# Editing a nanobody against a peptidase C39-like protein

The target was a peptidase C39-like domain-containing protein from Bacillota, possibly a single domain of it: MRNVIDVPYLDQSVRYPTGCESVSAVMLLRYLGYEMSVDEFIEQYLDRQEFELREGELYGPDPTKYFCGSPYDEESFGCYAPVITQALKKAIGEMYEVLDLTGTEIKTLQTEYIDKGMPVILWACINMREPITGPQWKLKNSGEVFTWISNEHCMLLIGYDEEGYYFNDPYENNGVIRYPKEIVEDRYKAQHMQAVAVKKK

The starting nanobody (VHH) was: EVQLVESGGGVVQPGGSLRLSCAASGFTISDYSMSWVRQAPGKGPEWVSSISKKRIPILYADSVKGRFTISRDNSKNTLYLQMNSLRPEDTALYYCAKENMGYPIFDYSSQGTLVTVSS

Here is the predicted structure of the unmutated complex.
Amino acid sequence: MRNVIDVPYLDQSVRYPTGCESVSAVMLLRYLGYEMSVDEFIEQYLDRQEFELREGELYGPDPTKYFCGSPYDEESFGCYAPVITQALKKAIGEMYEVLDLTGTEIKTLQTEYIDKGMPVILWACINMREPITGPQWKLKNSGEVFTWISNEHCMLLIGYDEEGYYFNDPYENNGVIRYPKEIVEDRYKAQHMQAVAVKKK
Amino acid sequence: EVQLVESGGGVVQPGGSLRLSCAASGFTISDYSMSWVRQAPGKGPEWVSSISKKRIPILYADSVKGRFTISRDNSKNTLYLQMNSLRPEDTALYYCAKENMGYPIFDYSSQGTLVTVSS
Repeated sequence: MRNVIDVPYLDQSVRYPTGCESVSAVMLLRYLGYEMSVDEFIEQYLDRQEFELREGELYGPDPTKYFCGSPYDEESFGCYAPVITQALKKAIGEMYEVLDLTGTEIKTLQTEYIDKGMPVILWACINMREPITGPQWKLKNSGEVFTWISNEHCMLLIGYDEEGYYFNDPYENNGVIRYPKEIVEDRYKAQHMQAVAVKKK
Repeated sequence: EVQLVESGGGVVQPGGSLRLSCAASGFTISDYSMSWVRQAPGKGPEWVSSISKKRIPILYADSVKGRFTISRDNSKNTLYLQMNSLRPEDTALYYCAKENMGYPIFDYSSQGTLVTVSS
């Protein structure tokens, strides 16, 4: 038995090597009826900052405040749920509410959002590969060390069945793909239990 | 077909040195960012070092700074990791990786090369 929301698919591989969050957000916007391109979303709404080298040490942005680098650049990193939340708030009209669901158990995402026809932007890992601790950089405004968890990925959760969760996965034309529930839950936790949804007010 | 073959691991005493090699085929290493990743017994994989073709030149994990040096030889299509002043904590299976999205993706058909640092 299968409960899968029909969301138009977008692939990231041609133009957006590190843009999984933005492509996933645009897939959600298109589901809601917005005709926005990924370029428009990035250029108009995505807050981002570049890295810089200070006396041989790498300084970079806080991924809760900025996309770290550029989604167009293969050597960039990504961003976290607060950044996508803010970008979506700028992009959508007042009839919708953008929800940062960070910390929400995936079963709750299933029952409170997916069952109600609301896709969820979700952070996990590329092809469910193991997360890798590092690399690190110093935050530009505090000098504190930030550690990235590599293989970070962002997809649109669109459904589930008894054994797995279904996603529109923008990575390398994965399309609509199912991953086992236990693995998804583990990777979601490894990437800080980050999720974003949009619902009608 | 992209292939990465690691070599140069072995058993050394604390304070010793090893040089790891990663021979690449199916692509030109100078066109990509390349990384070393390690996995100690019973632990998750951990990034060690990267060498970039672009804006982020050479980076090291804090745990290896000053002791490890990443380099590449474009004529041999080979990535290297010079490991000096080795510690028991450096014991791990070491892999090289071709970066795919942001930072290195631990992926590829290699067995890695085992480094054991013990008395």

The site included an acidic target loop around Glu74 and Glu75, a stretch from Arg129 into the strand at Ile132, and a hydrophobic patch at Leu53 and Leu58. Numbering is sequential along each chain, not an antibody scheme.

All structures and changes in binding here were computed, and none was measured. Each mutant was built on the best design so far, the incumbent, and compared with it. Edited residues are always the binder's.

## The framework and neighbouring loops

Leu59→Asp and Ile105→Asp replaced side chains resting on target Leu58 and Arg129, respectively. Predicted binding was essentially unchanged, and the incumbent stayed. Asp105 formed a salt bridge with Arg129, while Asp59 only grazed Leu58, so a gain may have offset a loss.

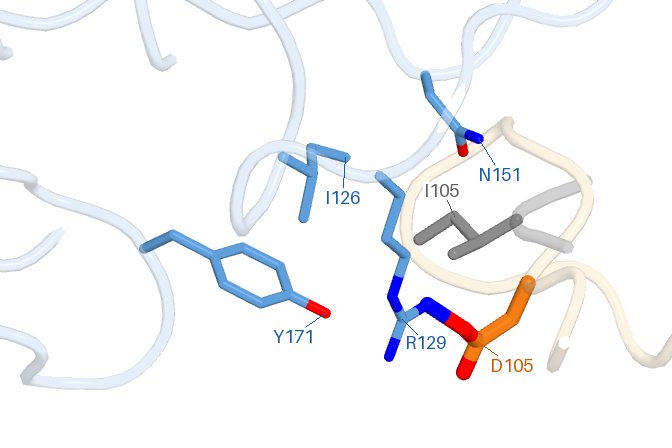
Ile105→Asp, old side chain in gray and new in orange, with target Ile126, Arg129, Asn151 and Tyr171 in blue. Dashes in these pictures mark polar contacts in a single prediction; the text goes by what most predictions agree on, which may be fewer bonds.

Leu59→Tyr revisited the contact with target Leu58, alongside Glu99→Arg at a position without a stable partner. The modelled interface deteriorated sharply. Tyr59 still met Leu58 and Arg99 paired with target Glu74, but the nanobody shifted, suggesting that one or both larger side chains did not fit the original arrangement.

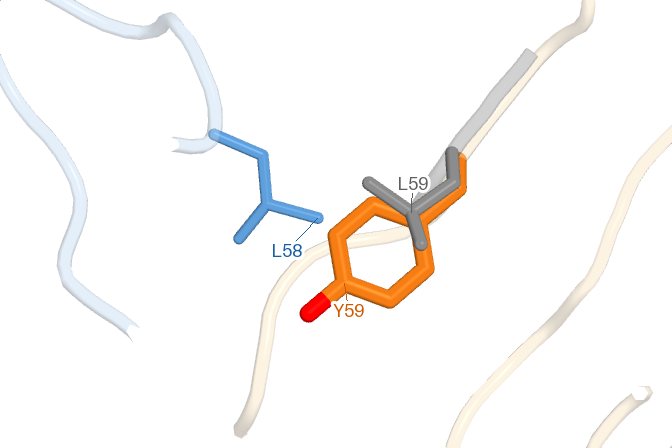
Leu59→Tyr beside target Leu58.

Ser33→Ala removed a hydroxyl bonded to target Glu75, and Arg55→Gly removed a side chain with no lasting contact. The pair was predicted to impair binding. Ala33 merely leaned on Glu75, and Gly55 found no partner. The lost hydrogen bond or the reduced positive charge near an acidic loop could explain it.

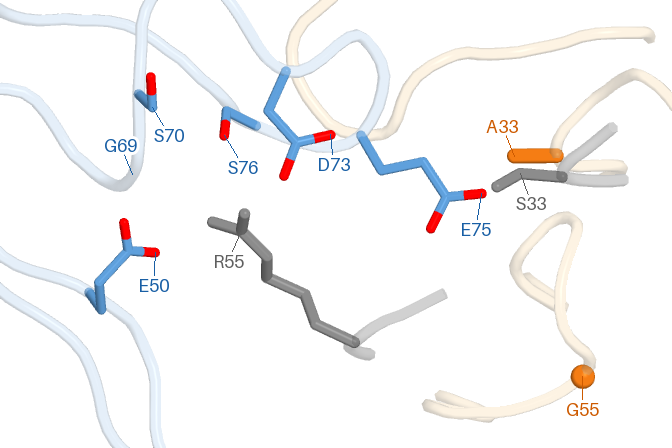
Ser33→Ala and Arg55→Gly near target Glu50, Asp73, Glu75 and Ser76.

## CDR3 and the surface around target Ile132

Pro104→Ile came with Phe106→Tyr. The proline had skimmed target Ile132, Ser150 and Asn151, and the phenylalanine lay against Ile132. The modelled interface improved, and this mutant became the incumbent. Ile104 packed against Ile132 and Ser150 and made a backbone hydrogen bond to Asn151, while Tyr106 stayed on Ile132. Replacing proline frees a backbone NH, which may have helped, though neither edit was tested alone. The gain came despite binder Ser33 losing its bond to target Glu75.

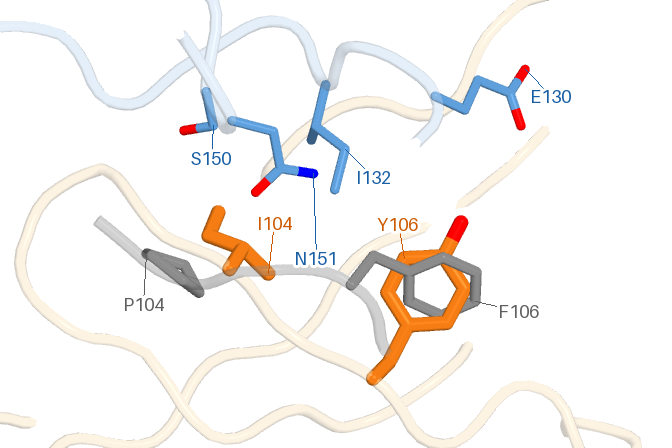
Pro104→Ile and Phe106→Tyr with target Glu130, Ile132, Ser150 and Asn151.

Gly102→Val and Tyr103→Trp changed a glycine whose backbone bonded to target Ser150 and Asn151, and a ring lying on target Ile126. Predicted binding held level, so neither was kept. Val102 reached target Phe77 and Trp103 added target Tyr171, perhaps just compensating for the lost backbone bonds.

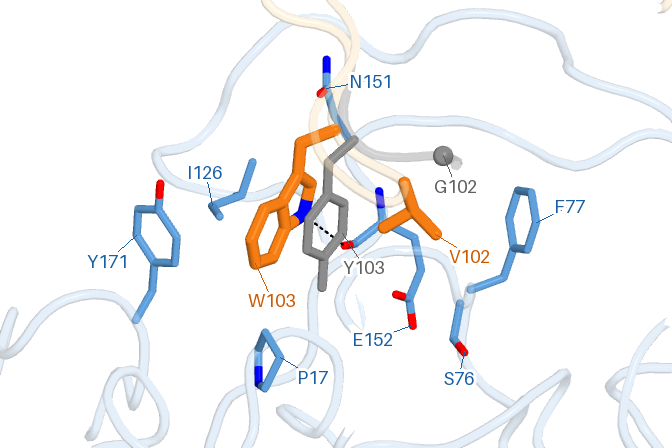
Gly102→Val and Tyr103→Trp among target Phe77, Ile126, Asn151 and Tyr171.

Ser33→Ile and Tyr106→His altered a light touch on target Glu75 and the packing on target Ile132. The modelled interface deteriorated. Ile33 pressed against Glu75, while His106 left Ile132 and only brushed target Arg129. Both a greasy group beside a carboxylate and the lost ring contact were plausible costs.

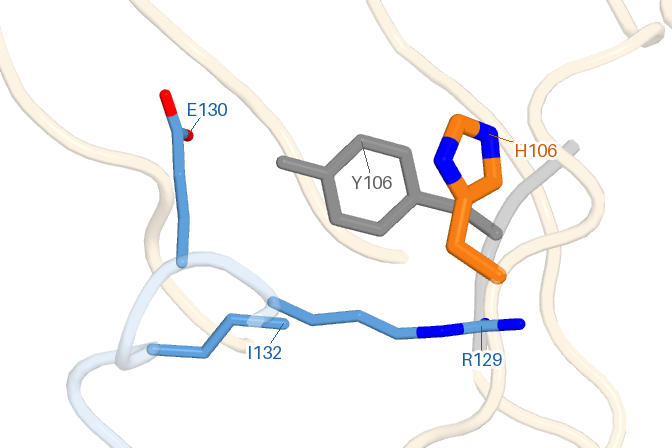
Tyr106→His near target Arg129, Glu130 and Ile132.

## CDR2 and the acidic loop

Ser52→Arg changed a residue with no consistent contact, and Lys54→Tyr changed one lying against target Glu75. Together they were predicted to improve binding, and both were carried forward. Arg52 formed a salt bridge with Glu75 and hydrogen-bonded to its backbone. Tyr54 packed on the same glutamate and bonded to it through its own backbone. Binder Ser33 and Lys53 also gained bonds to Glu75, and binder Arg55 paired with target Glu50. A better-organized polar network was the likely benefit.

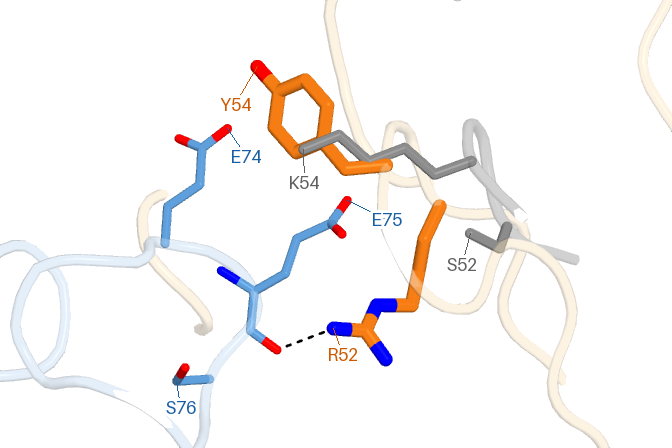
Ser52→Arg and Lys54→Tyr with target Glu74, Glu75 and Ser76.

Arg52→Phe and Tyr54→Lys then replaced both of those partners of target Glu75. Predicted binding weakened. Phe52 offered only packing, while Lys54 kept the Glu75 contacts and added a salt bridge to target Asp73. That apparently could not replace the arginine's polar bonds, although binder Asn100 also lost its bonds to target Tyr171 and Glu172.

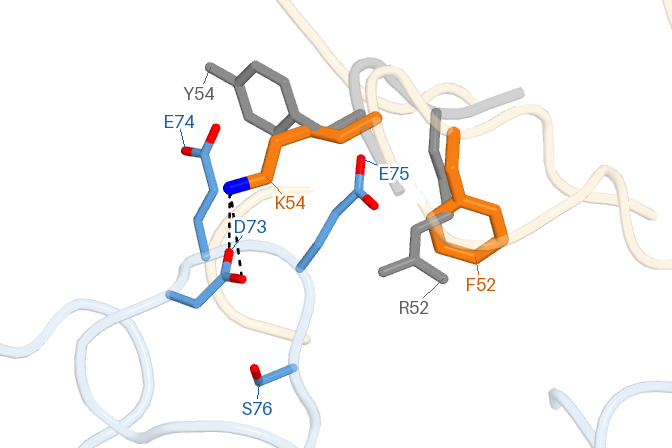
Arg52→Phe and Tyr54→Lys along target Asp73 to Ser76.

Ser33→Ala and Tyr106→Phe each removed a hydroxyl. The serine had bonded to target Glu75, and the tyrosine had covered target Ile132 with its backbone bonded to target Arg129. This mutant was predicted to impair binding. Phe106 stayed on Ile132, but both hydrogen bonds disappeared, and either loss might have mattered.

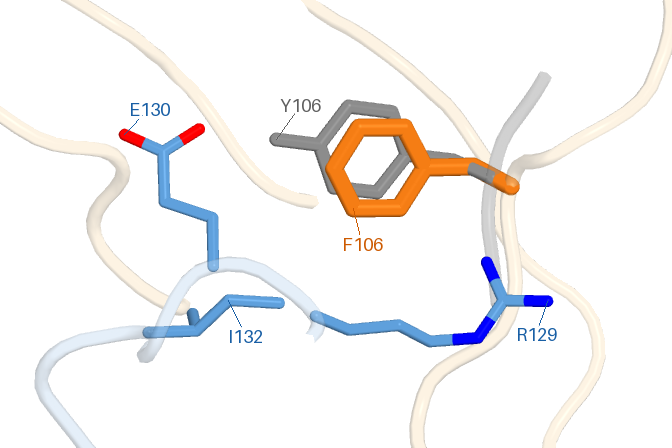
Tyr106→Phe beside target Arg129, Glu130 and Ile132.

## CDR3 positions 100 and 102, with CDR2

Ile56→Val shortened a side chain on target Leu53 and Leu58, while Gly102→His replaced a glycine now bonded backbone to backbone with target Glu74. The modelled interface deteriorated. His102 made extensive contacts, including target Thr18, Phe77, Trp148 and Glu152, but Val56 lost the leucines and binder Arg52 lost its polar hold on target Glu75. The new contacts may have come at the expense of better ones.

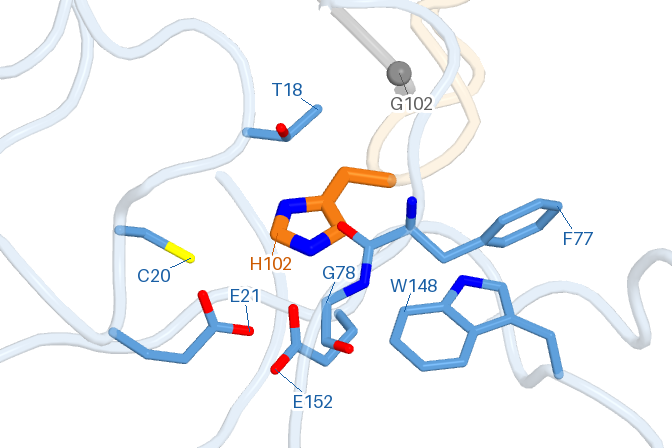
Gly102→His among target Thr18, Phe77, Gly78, Trp148 and Glu152.

Asn100→Tyr, made alone, replaced an amide hydrogen-bonded to target Tyr171 and Glu172. Predicted binding improved, giving a new incumbent. Tyr100 packed against both residues while retaining a bond to Glu172, and binder Met101 gained contact with target Gln12. Tyrosine probably suited this spot by adding a broad surface while still able to hydrogen-bond.

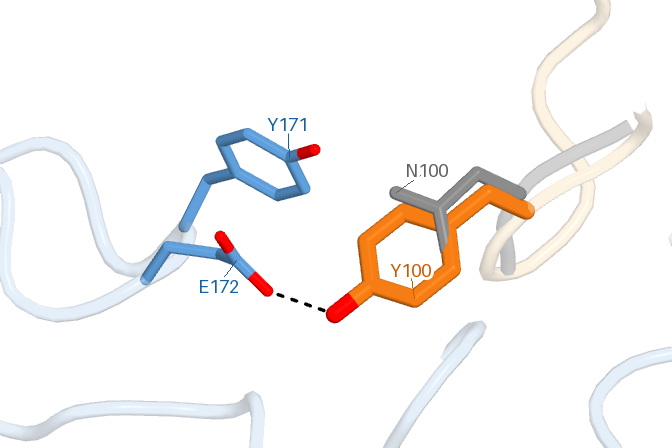
Asn100→Tyr with target Tyr171 and Glu172.

Arg55→His changed a residue salt-bridged to target Glu50 and Asp73, and Tyr100→Ile changed the ring on target Tyr171 and Glu172. The pair was predicted to impair binding severely. His55 hydrogen-bonded to Asp73 but made neither salt bridge, and Ile100 had no persistent contact. Both charge pairing and packing probably contributed to the drop.

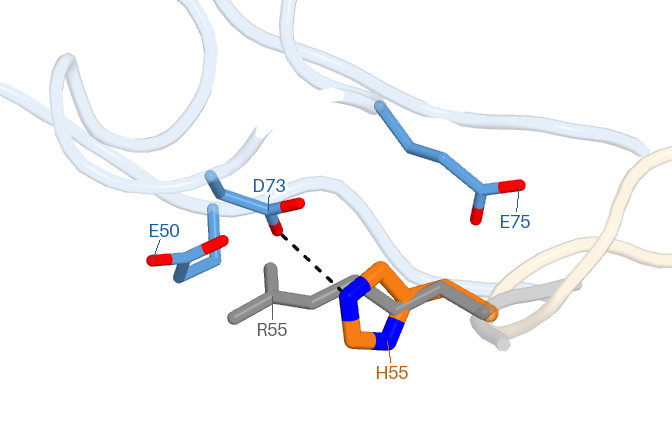
Arg55→His near target Glu50, Asp73 and Glu75.

Gly102→Arg put a long side chain where only the backbone had engaged target Glu74. The modelled interface deteriorated. Arg102 kept that bond and added salt bridges to target Glu21 and Glu152, while binder Met101 lost target Gln12. The contacts did not readily explain the outcome, though crowding or the cost of burying charge might.

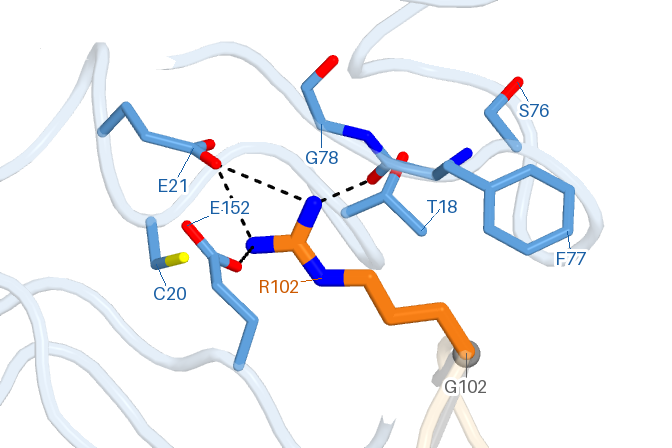
Gly102→Arg among target Thr18, Glu21, Phe77 and Glu152.

Tyr100→Leu changed only the residue lying on target Tyr171 and bonded to target Glu172. Predicted binding fell steeply. Leu100 scarcely reached either partner, suggesting that hydrophobicity alone was insufficient where asparagine and tyrosine had both supplied hydrogen bonding.

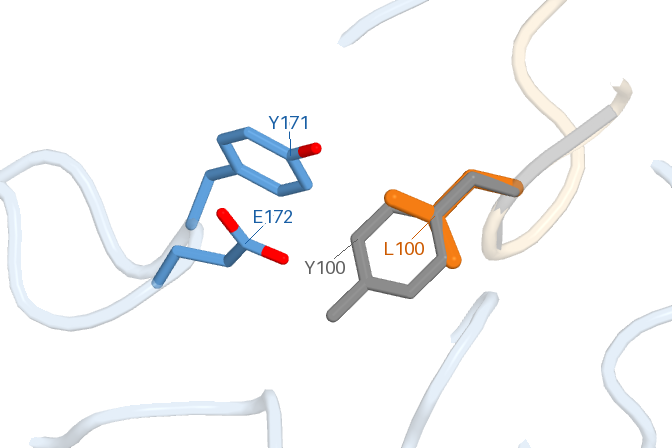
Tyr100→Leu beside target Tyr171 and Glu172.

## CDR2 position 54

Tyr54→Ser replaced a ring on target Glu75, and Tyr108→Ile replaced one in glancing contact with target Glu130. The modelled interface fared about the same, and the incumbent stayed. Ser54 kept the backbone bond to Glu75 and added a side-chain bond, possibly balancing the loss of binder Arg55's salt bridges. Ile108 remained peripheral.

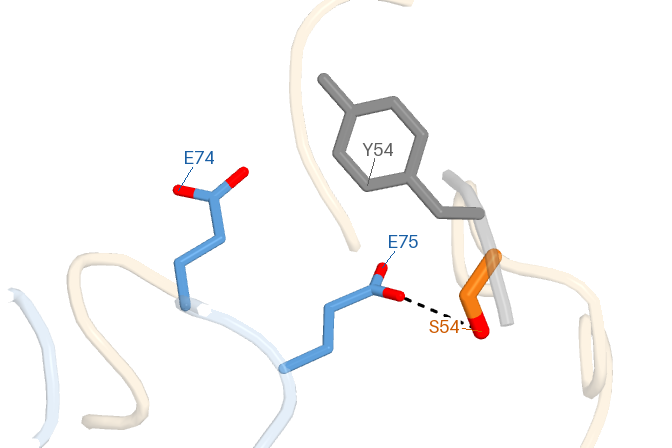
Tyr54→Ser with target Glu74 and Glu75.

Tyr54→Phe removed just the hydroxyl from the ring on target Glu75. Predicted binding hardly moved, and the edit was not kept. Phe54 preserved the packing and backbone bond, so the hydroxyl appeared dispensable.

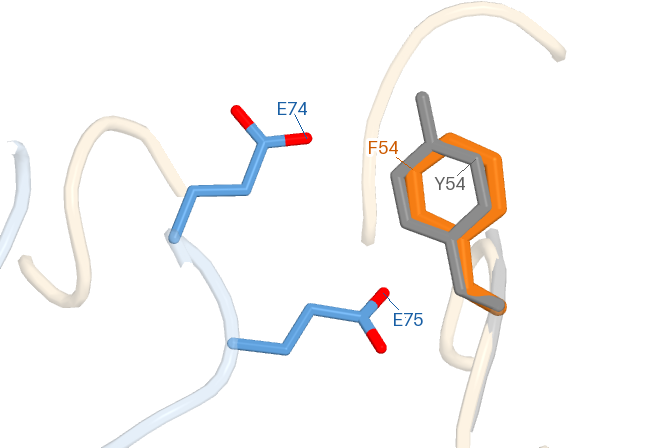
Tyr54→Phe with target Glu74 and Glu75.

## The interface as a whole

The best design carried Ser52→Arg, Lys54→Tyr, Asn100→Tyr, Pro104→Ile and Phe106→Tyr. It was predicted to bind far better than the start, with a confidently modelled interface.

Its sequence was: EVQLVESGGGVVQPGGSLRLSCAASGFTISDYSMSWVRQAPGKGPEWVSSIRKYRIPILYADSVKGRFTISRDNSKNTLYLQMNSLRPEDTALYYCAKEYMGYIIYDYSSQGTLVTVSS

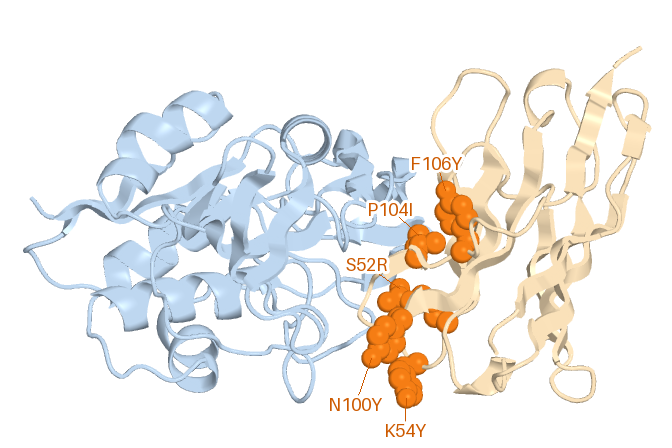
The final complex, with the target pale blue, the binder pale orange and side chains that differ from the start as orange spheres.

The predictions most clearly favored tyrosine at binder position 100, combining packing on target Tyr171 with a hydrogen bond to target Glu172. Facing target Glu50 and Asp73 to Glu75, they favored positive charge and hydrogen-bond donors: binder Ser33, Arg52, Lys53 and Arg55, although their individual contributions were not isolated. Binder position 54 was tolerant, with its backbone bond surviving the change to serine or phenylalanine.

The favored designs also covered target Ile132 with binder Ile104 and Tyr106, and the target's leucine patch with binder Ile56 and Leu59. Binder Pro45 and Trp47, never edited, supplied backbone bonds to target Thr133.

The predictions argued against aliphatic residues at binder position 100 and against arginine, and possibly histidine, at 102, where glycine sufficed and valine seemed tolerable. They also disfavored stripping donors or positive charge from binder positions 33, 52 and 55, though that evidence came only from paired edits.